Engineer: The target is a DUF2508 domain-containing protein from Paenibacillus, possibly just one domain of it: MFFWKNAGRAVEKRTQMQKELEEEQIYLEIEKAKAEWERAVRQFEEAQGEDEIDYAIYVLEAAERKYQIHLKRAKRAGMKKSAVMDRGMSV

The starting nanobody is: EVQLVESGGGLVQTGGSLRLSCTASGSISGAIIMGWYRQVPGTQYELVAGIFLLGTIYYEDSVKGRFTISRDNAKNTLYLQMNSLKPEDTGMYYCAGFYRGPGGKSWGQGTQVTVSS

In silico complex, binder last:
Amino acid sequence: MFFWKNAGRAVEKRTQMQKELEEEQIYLEIEKAKAEWERAVRQFEEAQGEDEIDYAIYVLEAAERKYQIHLKRAKRAGMKKSAVMDRGMSV
Amino acid sequence: EVQLVESGGGLVQTGGSLRLSCTASGSISGAIIMGWYRQVPGTQYELVAGIFLLGTIYYEDSVKGRFTISRDNAKNTLYLQMNSLKPEDTGMYYCAGFYRGPGGKSWGQGTQVTVSS
């Protein structure tokens, strides 16, 4: 009886800690993707010549999509929109 | 090539509001970035606010909650609503559009915003 109750409690504690670790990872990925996207913006602004501009556009589009993927993950995880937007992006 | 014309700048007191407009000679719906840049005297250009291809909106930290970027694709117009203005917002504001293809970077001539104490 006692070890069953303790086993059930240990499983629930591990599940809560796992959720918290996943949410922290999502926040970190949002911050990383935002920084990459901002860097891609600056590289595009500095690009000279048709070939460099074309390359920079692909990099920028990919960075924007990656950032949106992580924002979507946060939404699916039920993370507060205002907290995610403050850490990843302003509205 | 797309031509951009800004309007709405001027002199305003601290705490006041201004609305900048940027009218494009062509469609803005396909732009990779439509944005507002500013240059404060003695500084480099900085992106104040932008709308990106997938609809992602960017704001510089110093303007979050005070500035709102929007666009009207039917009118080919980009807007920047600036509320709660501060003296440090003083500068030349430029509309910029970035597209694929020849002439893909377009800048307006700029509109001066001056915020007095």
């Amino acid at each position: 009886m006692f070890f069953w109750k303790n086993a059930g409690r240990a499983v629930e504690k591990r599940t809560q800690m796992q959720k918290e670790l996943e949410e922290e990872q999502i926040y970190l990925e949002i911050e990383k993707a935002k920084a990459e996207w901002e860097r891609a913006v600056r590289q595009f602004e500095e690009a000279q010549g048709e070939d460099e501009i074309d390359y920079a556009i692909y990099v920028l589009e990919a960075a924007e999509r990656k950032y949106q993927i992580h924002l979507k993950r946060a939404k699916r995880a039920g993370m507060k929109k205002s907290a995610v937007m403050d850490r990843g992006m302003s509205v | 090539e797309v031509q951009l014309v800004e309007s709405g700048g001027g002199l305003v007191q601290t705490g006041g509001s201004l609305r900048l407009s940027c009218t494009a000679s062509g469609s803005i719906s396909g732009a990779i970035i439509m944005g507002w840049y500013r240059q404060v005297p003695g500084t480099q250009y900085e992106l104040v606010a932008g709308i990106f291809l997938l609809g992602t909106i960017y704001y510089e930290d110093s303007v979050k909650g005070r500035f709102t970027i929007s666009r009207d694709n039917a009118k080919n117009t980009l807007y920047l609503q600036m509320n709660s203005l501060k003296p440090e917002d003083t500068g030349m504001y430029y509309c910029a559009g970035f597209y694929r293809g020849p002439g893909g970077k377009s800048w307006g001539q700029g509109t001066q915003v001056t915020v007095s104490s």

How does it sit?

Analyst: All structures and binding changes here are computational predictions, not measurements. Numbering runs sequentially along each chain, without an antibody scheme.

The nanobody lies against a helical surface. In CDR1, Ile32 touches target Ile57, and Ile33 meets target Phe44 and Leu60. In CDR2, Phe52 covers target Trp37, Val41, Leu60 and Glu64, while the backbones of Leu53, Leu54 and Thr56 hydrogen-bond to that glutamate. In CDR3, Phe98 rests on target Phe44, and Arg100 forms a salt bridge with target Glu61. This is our running best for now.

Engineer: What do the nanobody changes L53P and I57R do?

Analyst: Predicted binding stays about level, so neither is kept. Binder Pro53 still touches target Glu61 but, lacking an amide hydrogen, loses the backbone bond to Glu64. Binder Arg57 only grazes the target.

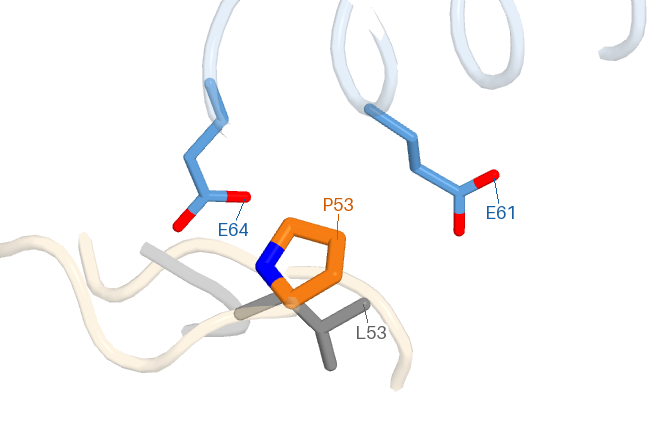
L53P beside target Glu61 and Glu64, with the old side chain gray, the new one orange and target residues blue. Each close-up shows one of several predicted models, with close polar atoms joined by dashes; the text counts only contacts that most of the models share.

Engineer: And I32F with T56A?

Analyst: This design is predicted to impair binding. Binder Phe32 reaches more of the target, but Ala56 gives up threonine's side-chain hydrogen bonds to target Glu64 and Gln68 and its contact with Tyr67. Those losses may outweigh the added packing.

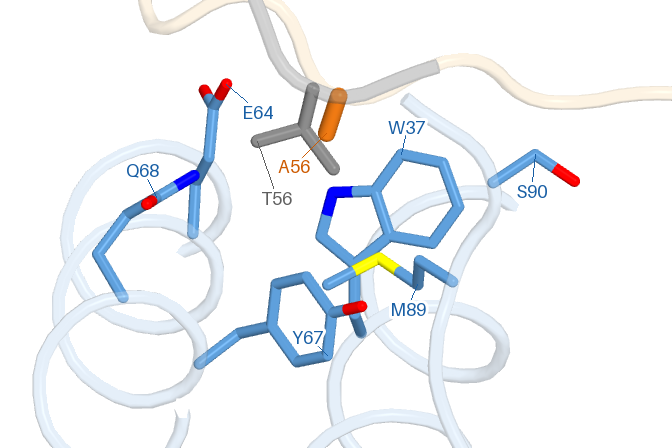
T56A with target Trp37, Glu64, Tyr67 and Gln68.

Engineer: What about L53S and T56G?

Analyst: They are predicted to impair binding, and no reliable pose emerges. Shrinking both side chains plausibly removes packing and loosens the loop around target Glu64.

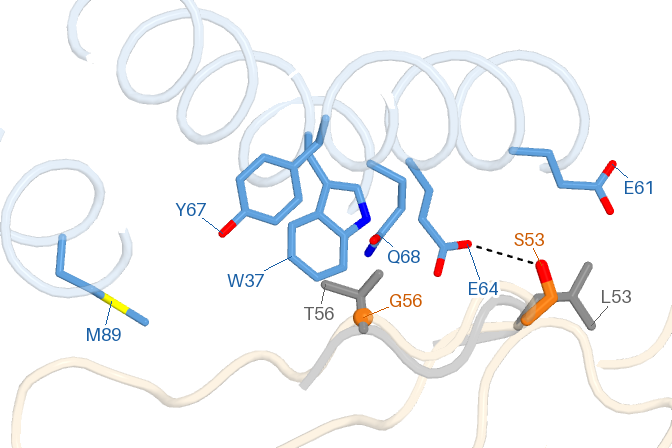
T56G and L53S near target Trp37, Glu61 and Glu64.

Engineer: How do T56Y and F98Y fare?

Analyst: Impaired binding is predicted. The binder's placement is uncertain, though a tyrosine ring may be too bulky for threonine's spot between target Trp37 and Glu64.

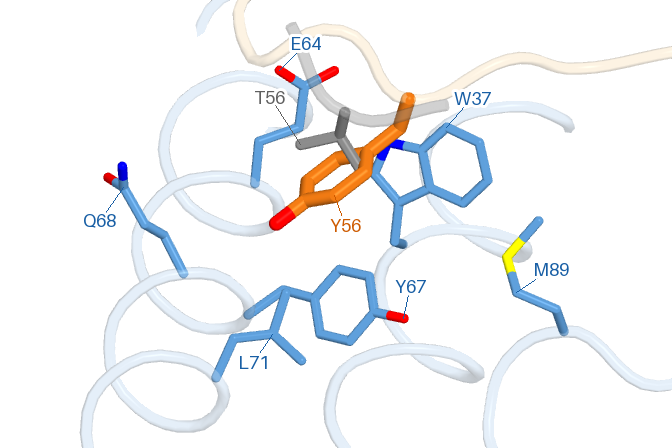
T56Y among target Trp37, Glu64, Tyr67 and Gln68.

Engineer: Suppose we take L54R with Y99S?

Analyst: That is predicted to impair binding. Binder Arg54 keeps leucine's contacts but puts a positive charge beside target Arg65, suggesting repulsion. Binder Leu53 also loses its backbone bond to target Glu64, and Ser99 makes no lasting contact.

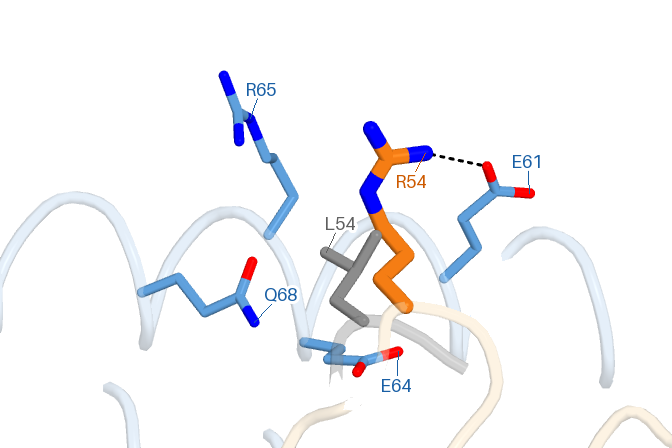
L54R beside target Glu64 and Arg65.

Engineer: And L54M with R100S?

Analyst: The prediction is essentially unchanged, so the start remains the running best. Binder Ser100 loses the salt bridge to target Glu61, while Met54 adds contact with target Gln68 and binder Ile32 reaches Glu61. These effects may cancel.

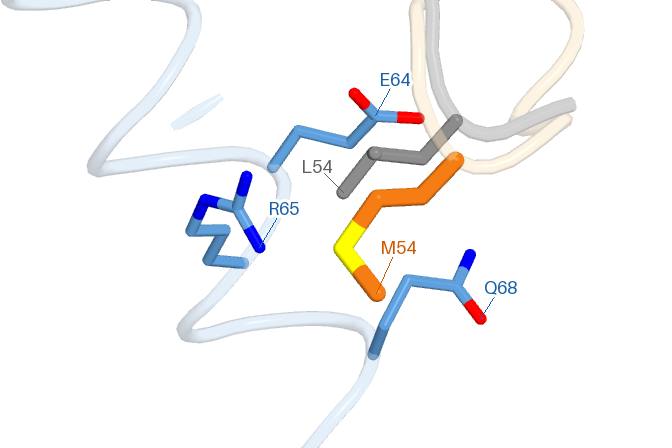
L54M with target Glu64, Arg65 and Gln68.

Engineer: What comes of I33L and I57T?

Analyst: They are predicted to improve binding, and both enter the running best. Binder Leu33 keeps target Phe44 but leaves Leu60, binder Thr57 merely brushes target Trp37, and binder Ile32 gains target Glu61. These small shifts don't clearly explain the gain.

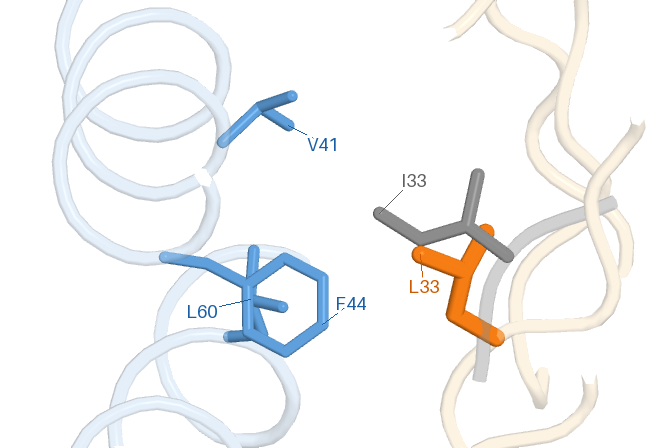
I33L near target Val41, Phe44 and Leu60.

Engineer: On that background, what about T56F and G103R?

Analyst: This design is predicted to impair binding severely, with no dependable pose. Phenylalanine lacks the hydroxyl that binder Thr56 offers target Glu64 and Gln68, though the new arginine may share the blame.

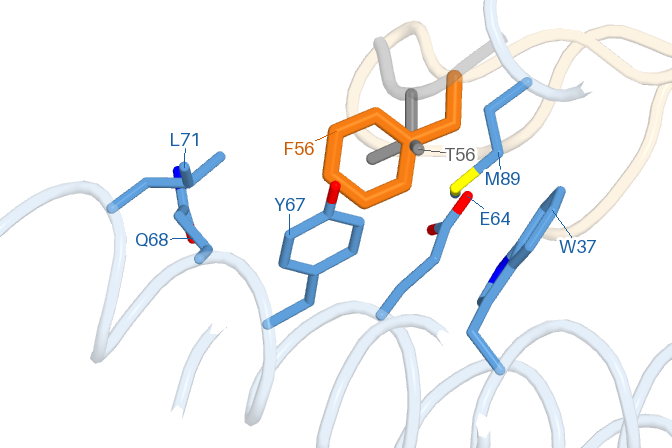
T56F among target Trp37, Glu64, Tyr67 and Gln68.

Engineer: F52W together with T57N?

Analyst: A large impairment is predicted. Binder Trp52 retains the hydrophobic contacts but loses target Glu64, while Asn57 stays peripheral. Binder Leu33 comes off target Phe44 as other contacts appear and vanish, so the larger ring may shift the interface.

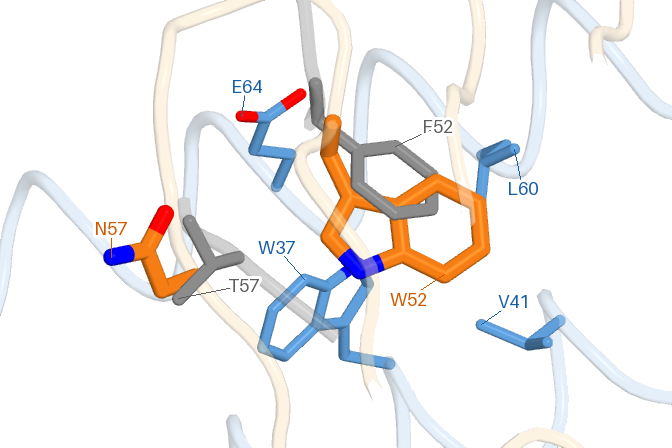
F52W and T57N with target Trp37, Val41, Leu60 and Glu64.

Engineer: How about I32L and F98Y?

Analyst: The pair is predicted to impair binding sharply. Binder positions 32 and 53 both lose target Glu61, although Tyr98 keeps target Phe44 and Ile57, and binder Arg100 gains a hydrogen bond to target Tyr58. The contacts hardly account for so large a drop.

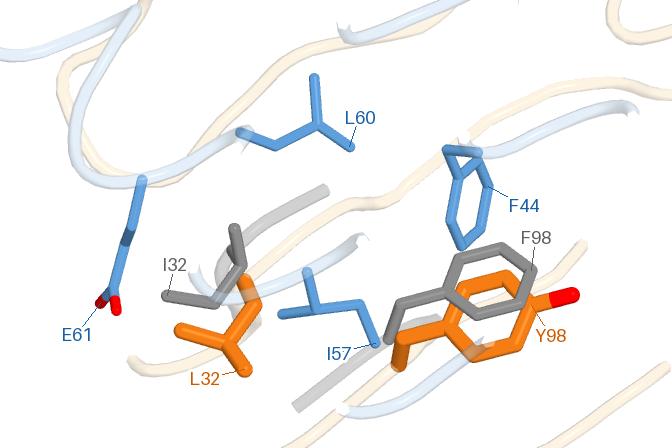
I32L and F98Y near target Phe44, Ile57 and Glu61.

Engineer: What happens with Y99W and R100K?

Analyst: Binding is predicted to improve, and both changes join the running best. Binder Lys100 keeps the salt bridge to target Glu61, now packs against it too, and avoids arginine's close approach to target Arg65. Less repulsion may help, but binder Trp99, which only skims target Ile57, could also contribute.

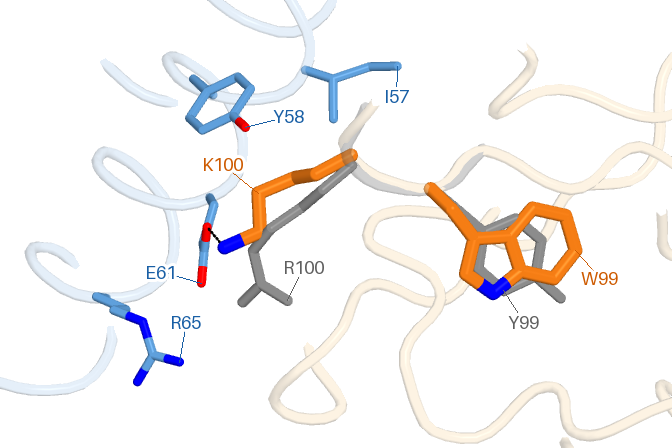
R100K and Y99W with target Ile57, Tyr58, Glu61 and Arg65.

Engineer: And Y58L with P102R?

Analyst: Predicted binding holds steady, and neither is carried forward. Binder Leu58 covers target Trp37 and Val41 as tyrosine does. Binder Arg102 adds a salt bridge to target Asp51, with no evident net benefit.

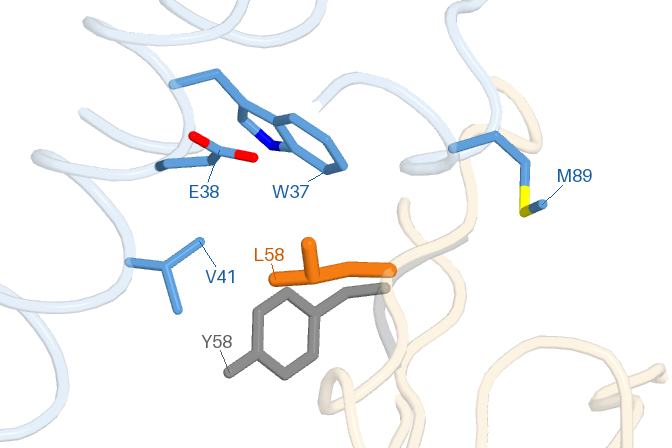
Y58L beside target Trp37 and Val41.

Engineer: What do L53A and L54A give?

Analyst: They are predicted to impair binding greatly, leaving the pose unresolved. The leucines lie against target Glu61, Glu64, Arg65 and Gln68, and alanines are probably too short to cover the carbon stretches of those long polar side chains.

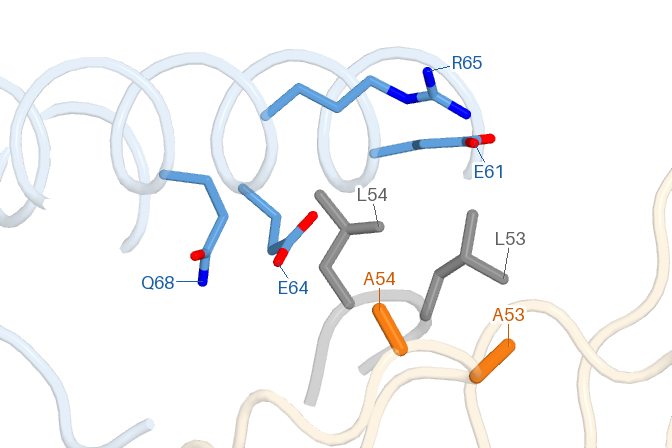
L54A and L53A with target Glu61, Glu64, Arg65 and Gln68.

Engineer: L54V plus F98L?

Analyst: Predicted binding is heavily impaired, and the binder cannot be placed with confidence. Both side chains stay hydrophobic but shrink, which suggests that shape and reach matter as well as greasiness.

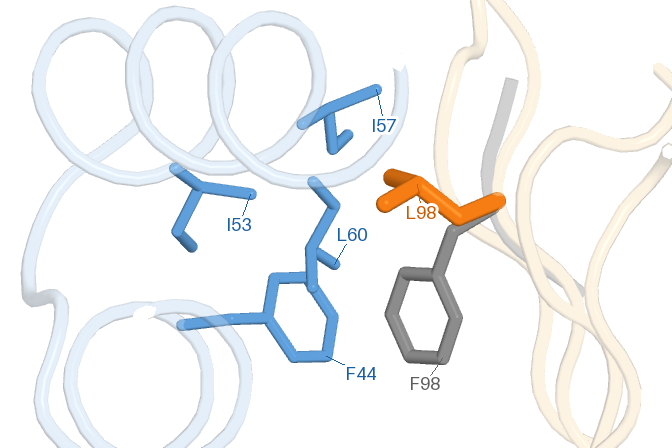
F98L laid onto the earlier design's pose, near target Phe44 and Ile57.

Engineer: How does L53S do alongside F98N?

Analyst: The design is predicted to impair binding markedly. Binder Ser53 trades packing on target Glu61 for another hydrogen bond to Glu64. Binder Asn98 still meets target Phe44 and Ile57, but a polar amide likely suits them poorly. Binder Gly103 also loses its backbone bond to target Glu50.

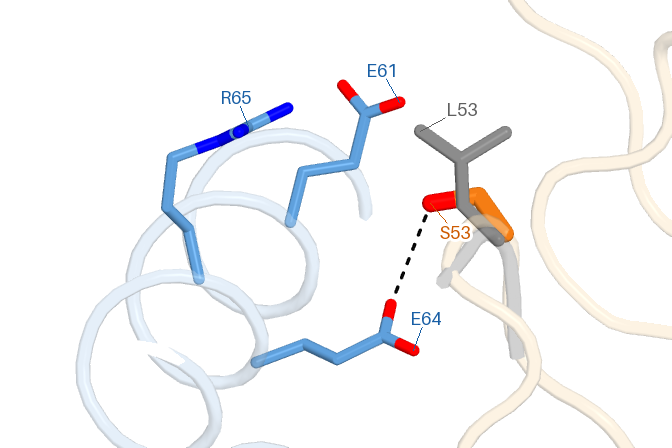
L53S beside target Glu61, Glu64 and Arg65.

Engineer: What about W99F and K100R?

Analyst: Together they are predicted to impair binding strongly. Binder Arg100 keeps the salt bridge but loses packing on target Tyr58 and Glu61, and Phe99 has no stable contact. Backbone bonds from binder Gly101 and Gly103 to target Asp54 and Glu50 disappear, hinting that CDR3 settles differently.

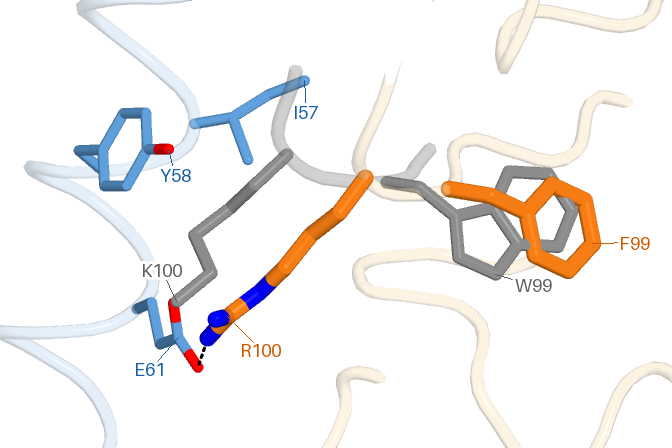
K100R and W99F with target Ile57, Tyr58 and Glu61.

Engineer: And L54A with K100M?

Analyst: A steep loss of binding is predicted, without a trustworthy pose. Methionine cannot form a salt bridge with target Glu61, and alanine offers less packing surface than leucine. Either could matter.

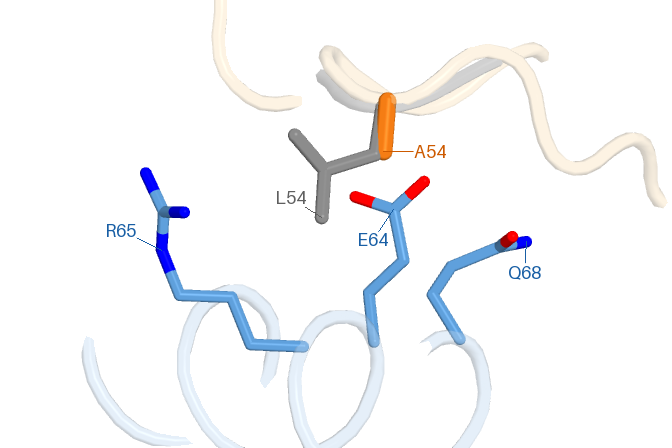
L54A laid onto the earlier design's pose, near target Glu64, Arg65 and Gln68.

Engineer: What follows from F52R and Y58Q?

Analyst: They are predicted to impair binding drastically. No clear binding arrangement emerges, perhaps because charged and polar groups replace the rings covering target Trp37 and Val41.

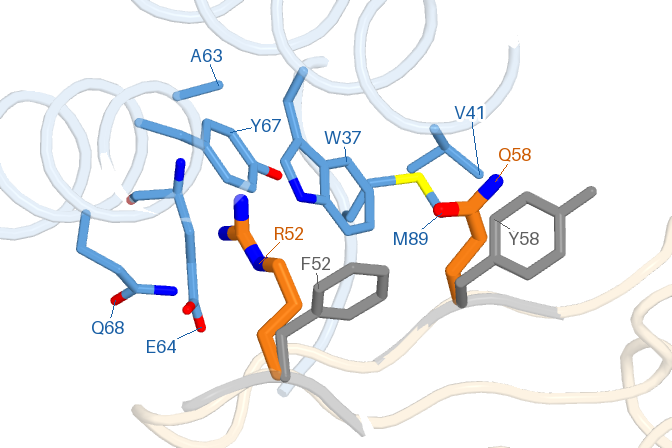
F52R and Y58Q laid onto the earlier design's pose, near target Trp37, Val41 and Glu64.

Engineer: And Y58R with F98L?

Analyst: These are predicted to impair binding substantially. Binder Arg58 loses target Trp37. Binder Leu98 keeps phenylalanine's partners, yet CDR3's backbone bonds to target Glu50 and Asp54 are gone, so the disturbance seems to spread beyond the changed residues.

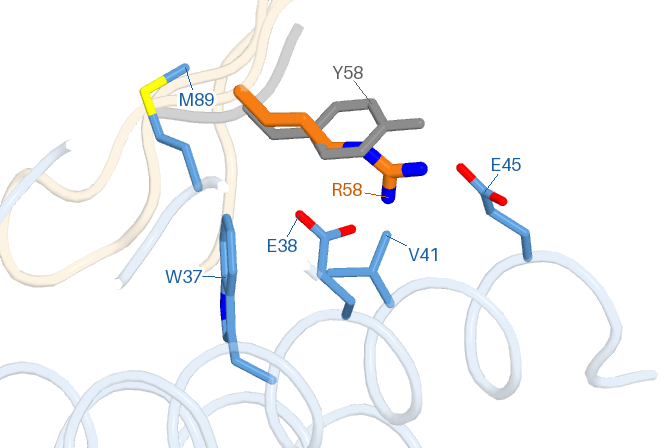
Y58R near target Trp37, Glu38 and Val41.

Engineer: Which design is best overall?

Analyst: The one carrying I33L, I57T, Y99W and R100K. It is predicted to bind far better than the start, with moderate confidence in its modelled interface: EVQLVESGGGLVQTGGSLRLSCTASGSISGAILMGWYRQVPGTQYELVAGIFLLGTTYYEDSVKGRFTISRDNAKNTLYLQMNSLKPEDTGMYYCAGFWKGPGGKSWGQGTQVTVSS

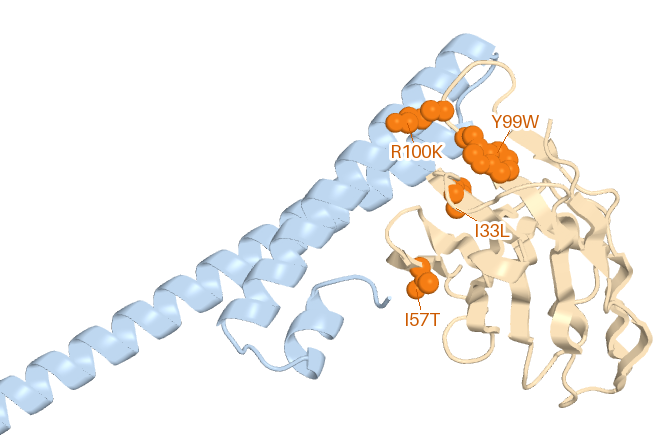
The whole final complex, with the target pale blue, the binder pale orange and side chains that differ from the start as orange spheres.

Engineer: What does this target want from a binder?

Analyst: The changes come in pairs, so single-position preferences are inferences. The predictions favor hydrophobic cover for target Trp37, Val41, Phe44, Ile57 and Leu60, supplied by binder Ile32, Leu33, Phe52, Phe98 and either tyrosine or leucine at 58.

Around target Glu64, they favor CDR2 backbone hydrogen bonds, a small hydroxyl-bearing threonine at binder 56, nonpolar packing at 53, and leucine or methionine at 54. In CDR3, they favor Trp99 paired with Lys100, with the lysine reaching target Glu61 and the loop's backbone bonding to target Glu50 and Asp54.

They argue against positive charge close to target Arg65, shrinking both CDR2 leucines, replacing binder Thr56, and putting polar side chains on the hydrophobic patch. Even designs with conservative changes at binder Phe52 or Phe98 are predicted to impair binding.